User: What is the target, and where does the binder sit?

Reply: The target is an antibiotic biosynthesis monooxygenase from Betaproteobacteria, possibly just one domain of it. The binder, a nanobody, is modelled against a helical patch that mixes hydrophobic and charged side chains. All structures and outcomes here are computed, and none comes from an experiment.

User: These are the sequences.

Target: MITATFIFDKKQFDDQFHALDKLIADAARASTDYLGEETWENPTSGRISTVYYWRTEIGLRELMVNPHHLEAKRRYSEWLSGYRVEIAKVLRCYGDGLLSSTVELSEMITTA

Starting nanobody: EVQLVESGGGLVQAGGSLRLSCVASGIDISDDLMAWYRQPPGNERDWVATILGSLIKYADSVKGRFTVSRDNAKNTLYLQMNSLEPEDTATYYCWDYDRDIWGQGTLVTVSS

Which residues meet?

Reply: Numbering runs sequentially along each chain, without an antibody scheme. The target offers hydrophobic Met64, Val65, Pro67 and Leu70, bordered by Arg61, Glu62, His69, Lys73 and Arg74. The nanobody covers them with its three CDR loops and framework residues Tyr37, Trp47 and Trp102. Each trial mutates the nanobody and is compared with the parent, the best design so far.

User: The first trial makes Leu52 to Phe, Trp95 to Tyr and Tyr97 to Val. Leu52 touches the target's Arg61, Met64 and Val65, and Trp95 its Lys73 and Arg74. Tyr97 packs on Leu70 and hydrogen-bonds to His69 and, through backbone, Lys73. What happens?

Reply: Predicted affinity decreases. Phe52 keeps the same partners, but Tyr95 has no stable contact and Val97 loses both hydrogen bonds. The smaller CDR3 side chains probably cover too little, despite a new salt bridge from the binder's Asp98 to Lys73.

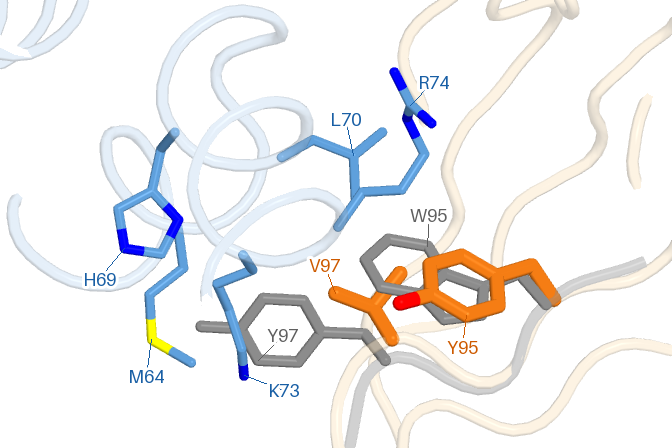
Tyr97 to Val and Trp95 to Tyr near His69, Lys73 and Arg74, with old side chains gray, new ones orange and target residues blue. Each close-up shows one of several predicted models, with close polar atoms joined by dashes; the text counts only contacts that most of the models share.

User: What about Leu52 to Phe alone, in CDR2 against Arg61, Met64 and Val65?

Reply: That is a predicted gain, and it becomes the parent. The partners are unchanged, so the broader ring may simply fit them better. This also points to the CDR3 mutations as the source of the previous loss.

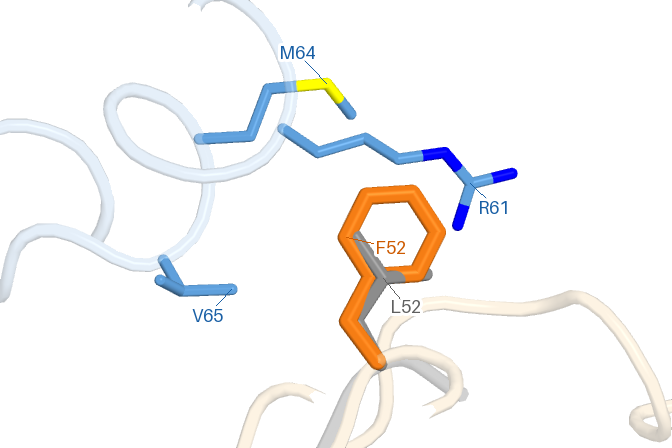
Leu52 to Phe beside Arg61, Met64 and Val65.

User: Next come Leu55 to Glu, Tyr97 to Trp and Asp98 to Asn. Leu55 lies on the target's Arg61, Glu62 and Val65. Tyr97 now packs on Met64, His69, Leu70 and Lys73, while Asp98 grazes Lys73.

Reply: The predicted loss is large, and no reliable pose emerges. Glu55 might repel Glu62, or Trp97 might be too bulky, but the effects cannot be separated.

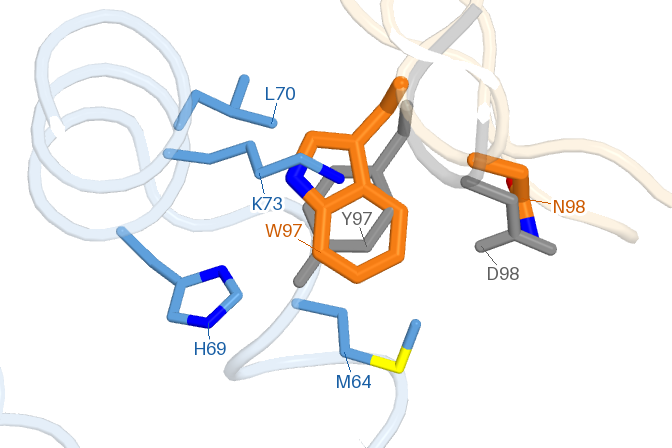
Tyr97 to Trp and Asp98 to Asn, with Met64, His69, Leu70 and Lys73.

User: How about Leu55 to Ala with Lys57 to Ala? Both CDR2 residues touch the target's Val65, and Leu55 also meets Arg61 and Glu62.

Reply: Predicted affinity is about the same, so the parent stays. The alanines keep those partners, although the binder's Leu33 and Phe52 lose Val65. Apparently the two long side chains are dispensable as a pair.

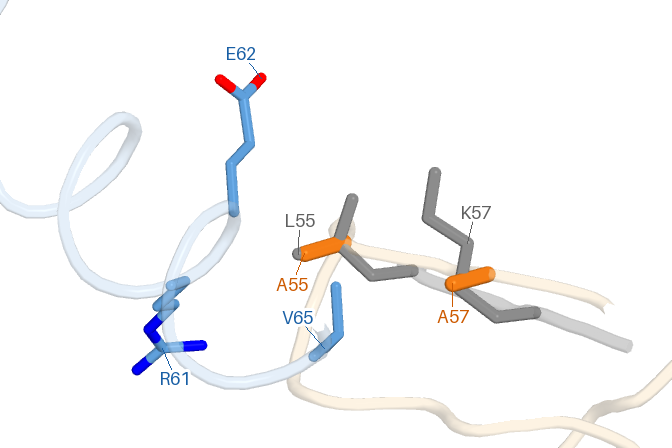
Leu55 to Ala and Lys57 to Ala by Arg61, Glu62 and Val65.

User: And Thr50 to Glu with Asp98 to Asn? Thr50, in CDR2, rests on the target's Val65 and Leu70, and Asp98 hardly reaches Lys73.

Reply: The calculation strongly disfavors this pair. The pose shifts, with Glu50 forming a salt bridge to Arg61 and Asn98 a backbone hydrogen bond to Lys73. The binder's Leu33 leaves Val65 and Leu70, and its Tyr37 leaves Arg74. A charge may be unwelcome on the hydrophobic patch, though neither mutation is isolated.

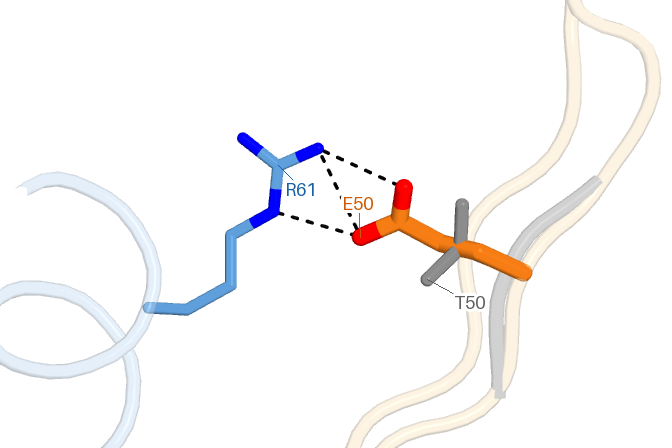
Thr50 to Glu and Arg61, with the two designs superimposed.

User: Take Leu33 to Glu, Thr50 to Ser and Tyr97 to Trp. Leu33, in CDR1, covers the target's Met64, Val65 and Leu70. Thr50 shares the latter two, and Tyr97 spans Met64 to Lys73.

Reply: This variant underperforms badly in silico and has no dependable pose. Burying a carboxylate at 33 is a plausible cause, but Trp97 is suspect too.

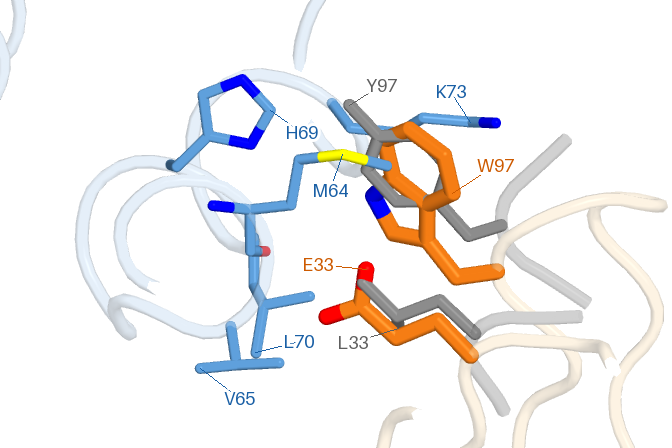
Tyr97 to Trp and Leu33 to Glu among Met64, Val65, His69, Leu70 and Lys73.

User: What does Leu55 to Ala do by itself, where leucine meets Arg61, Glu62 and Val65?

Reply: It gives a predicted loss. Ala55 misses Glu62, Phe52 loses Val65, and the binder's Lys57 picks up Pro67. Since the double alanine is neutral, the cost of trimming 55 seems to depend on what sits at 57.

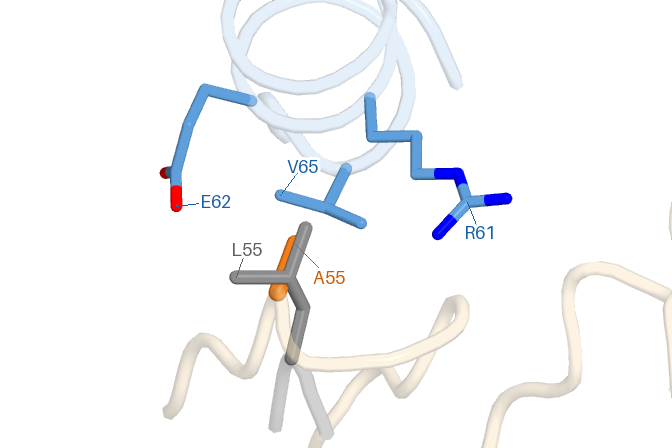
Leu55 to Ala next to Arg61, Glu62 and Val65.

User: Suppose we make Leu55 to Ser and Tyr97 to Gln, replacing the leucine on Val65 and the ring on His69 and Leu70.

Reply: Predicted affinity decreases sharply, and the placement becomes uncertain. Both mutations trade packing surface for polar groups, which probably suits this patch poorly.

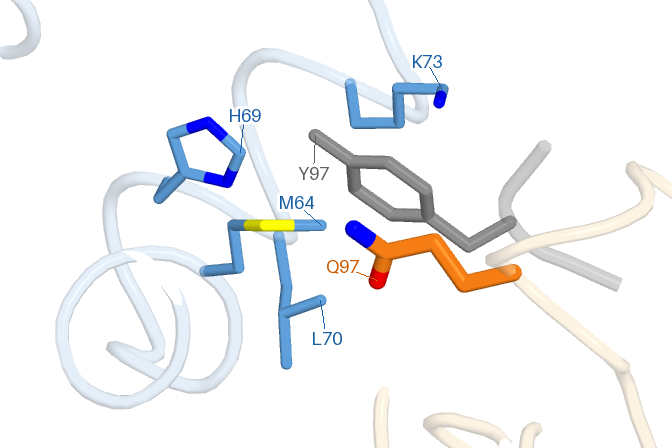
Tyr97 to Gln with Met64, His69, Leu70 and Lys73.

User: And Leu55 to His, at that same spot on Arg61, Glu62 and Val65?

Reply: A large predicted loss follows. Histidine touches the same residues, so the contacts do not explain it. Its rigid, polar ring may fit this edge poorly.

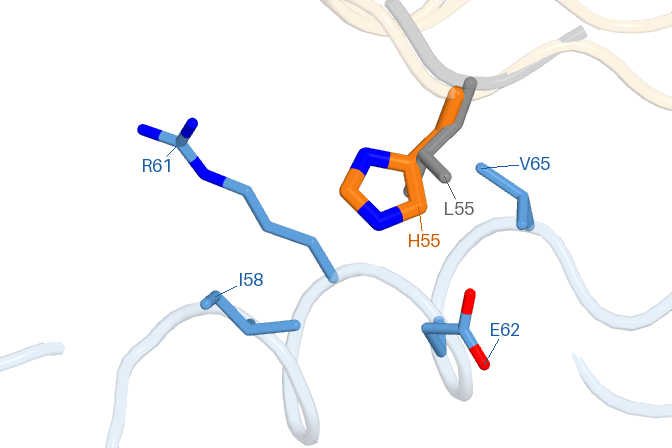
Leu55 to His near Ile58, Arg61, Glu62 and Val65.

User: Now Leu33 to Ile and Lys57 to Tyr. Both old residues touch the target's Val65, and Leu33 adds Met64 and Leu70.

Reply: These are heavily disfavored by the calculation, which finds no convincing pose. Isoleucine's branch near the backbone could spoil the packing, or tyrosine could crowd Val65.

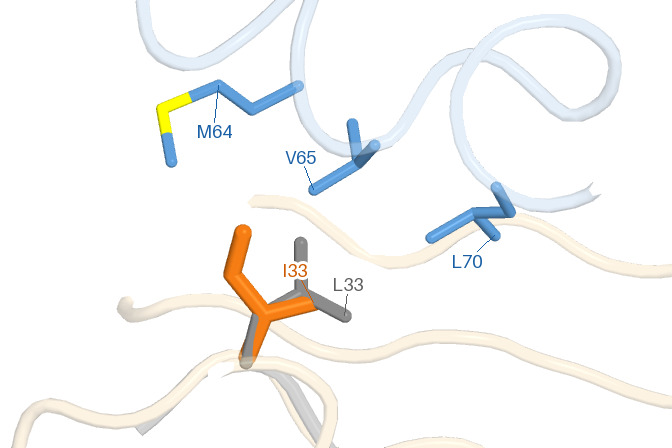
Leu33 to Ile facing Met64, Val65 and Leu70.

User: What if Leu55 to Ala and Lys57 to Ala, both over Val65, are joined by Tyr97 to Phe, where tyrosine packs on Met64, His69, Leu70 and Lys73?

Reply: The combination outperforms the parent in silico, and all three carry forward. Phe97 keeps His69 and Lys73, including the backbone hydrogen bond, while Trp95 gains Leu70 and Leu33 loses it. As the alanines alone are neutral, Phe97 likely supplies the gain, perhaps because there is no hydroxyl to bury.

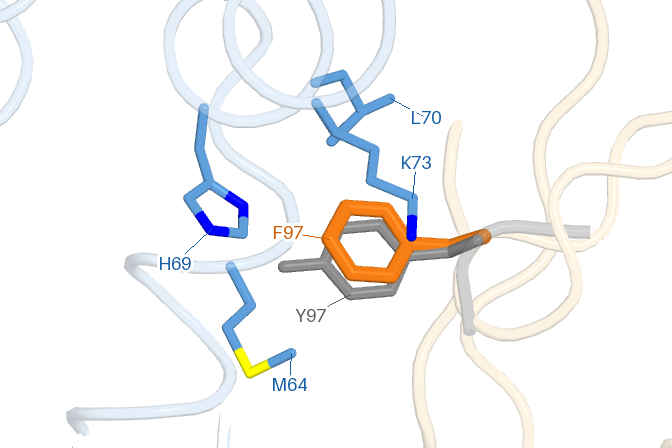
Tyr97 to Phe alongside Met64, His69, Leu70 and Lys73.

User: Consider Leu33 to Tyr and Phe52 to Tyr. In this parent both touch the target's Met64, and Phe52 also touches Arg61.

Reply: Predicted affinity decreases steeply, with no trustworthy pose. Extra bulk and two hydroxyls may be too much around Met64.

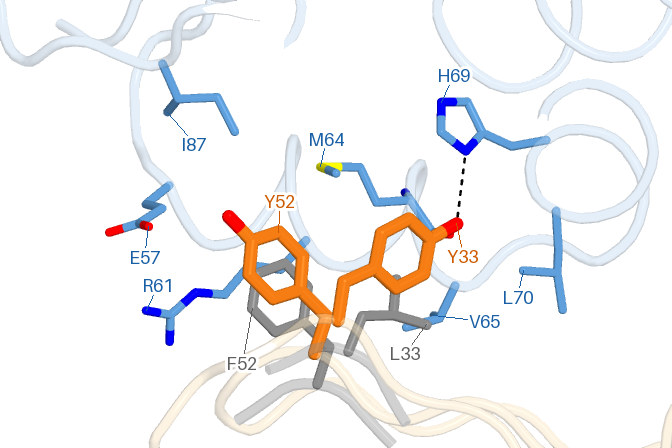
Leu33 to Tyr and Phe52 to Tyr around Arg61, Met64, Val65 and Leu70.

User: How do Phe52 to Val, Gly53 to Tyr and Phe97 to Gln fare? Phe52 lies on the target's Arg61 and Met64, Gly53 brushes Arg61, and Phe97 meets His69 and Lys73.

Reply: They underperform by a wide margin in silico, and the pose is unresolved. Removing both phenyl rings probably costs packing, and replacing glycine might strain CDR2.

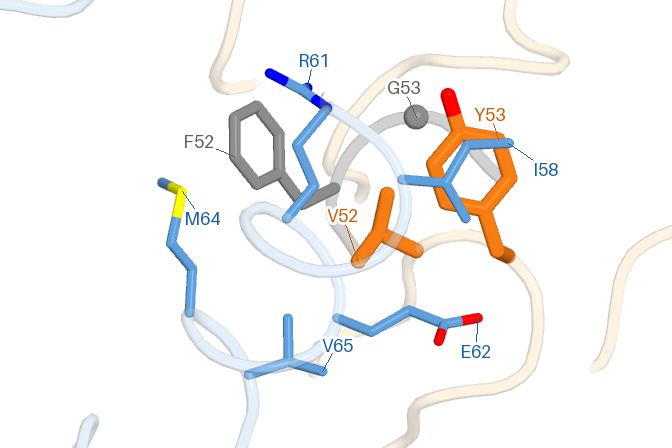
Phe52 to Val and Gly53 to Tyr near Arg61, Glu62, Met64 and Val65.

User: Then Phe52 to His, Phe97 to Met and Asp98 to Trp? The rings sit on Arg61 and Met64, and on His69 and Lys73, respectively, while Asp98 skims Lys73.

Reply: The result is a large predicted loss. His52 and Met97 keep those neighbors and Trp98 reaches Met64, but the backbone hydrogen bond to Lys73 disappears. Touching the same residues apparently does not ensure an equal fit.

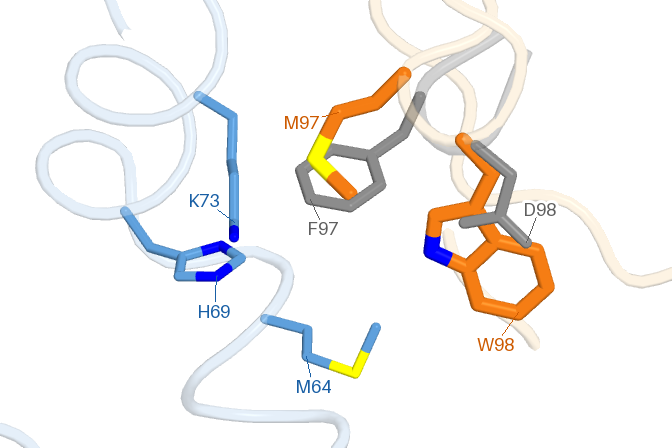
Phe97 to Met and Asp98 to Trp with Met64, His69 and Lys73.

User: What about Thr50 to Ser and Asp98 to His? Thr50 packs on the target's Val65 and Leu70, and Asp98 only grazes Lys73.

Reply: The calculation favors them, making this the new parent. Ser50 hydrogen-bonds to the Val65 backbone, Leu33 regains Leu70, and Phe97 reaches Met64. His98 makes only glancing contact with Met64 and Lys73. Losing threonine's methyl may let the surfaces settle closer, though either mutation could contribute.

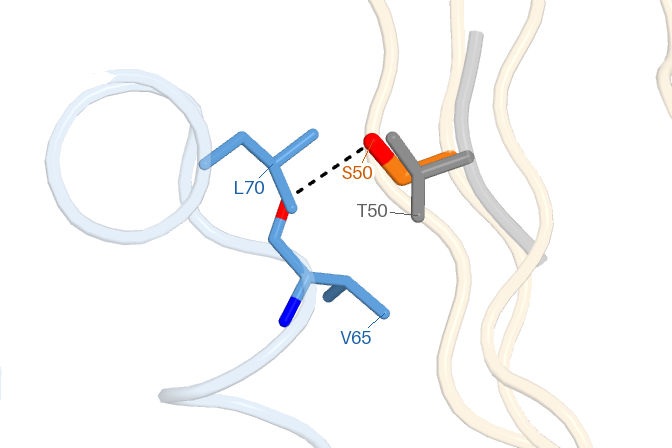
Thr50 to Ser beside Val65 and Leu70.

User: And Ser50 to Met, Ala55 to His and Phe97 to Asp? Ser50 bonds to the target's Val65, Ala55 touches Arg61, Glu62 and Val65, and Phe97 covers Met64, His69, Leu70 and Lys73.

Reply: Predicted affinity decreases greatly, leaving no credible pose. Methionine cannot make serine's hydrogen bond, His55 is already disfavored alone, and aspartate replaces a ring with a charge, so all three may hurt.

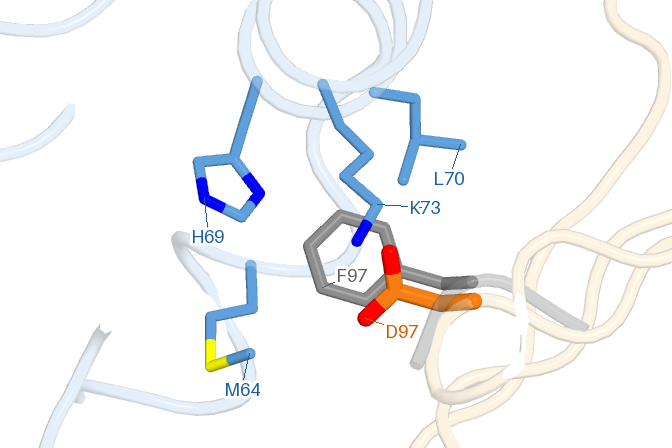
Phe97 to Asp with Met64, His69, Leu70 and Lys73, the two designs superimposed.

User: Which design comes out best?

Reply: The one carrying Thr50 to Ser, Leu52 to Phe, Leu55 to Ala, Lys57 to Ala, Tyr97 to Phe and Asp98 to His. It far outperforms the start in silico, with a confidently predicted interface.

Final nanobody: EVQLVESGGGLVQAGGSLRLSCVASGIDISDDLMAWYRQPPGNERDWVASIFGSAIAYADSVKGRFTVSRDNAKNTLYLQMNSLEPEDTATYYCWDFHRDIWGQGTLVTVSS

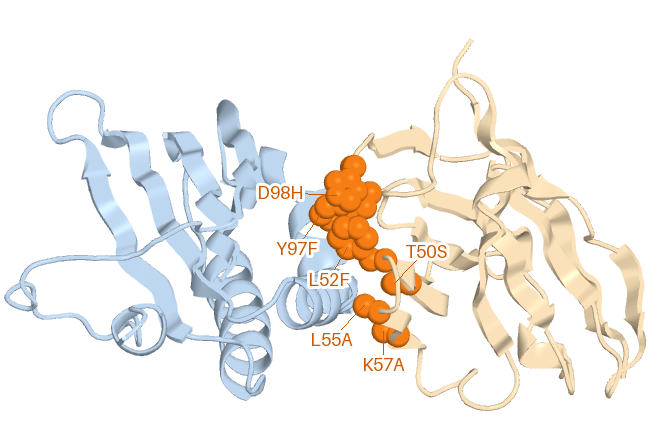
The final complex, with the target pale blue, the binder pale orange and side chains that differ from the start as orange spheres.

User: So what does this target want from a binder?

Reply: The predictions favor close, mostly nonpolar packing. Leu33 covers the target's Met64, Val65 and Leu70. Phenylalanine suits position 52, against Arg61 and Met64, and position 97, against His69 and Lys73. Trp95, Tyr37 and Trp102 lie along Arg74, and Trp47 on Pro67. Around Val65, small side chains work: serine at 50 for a hydrogen bond, and alanines at 55 and 57 as a pair. Histidine is accommodated at the peripheral position 98.

The calculation disfavors histidine at 55, and alanine there while Lys57 remains. On evidence from combined mutations only, it also argues against acidic residues at 33, 50, 55 or 97, shrinking Trp95, and replacing Leu33 or either phenylalanine.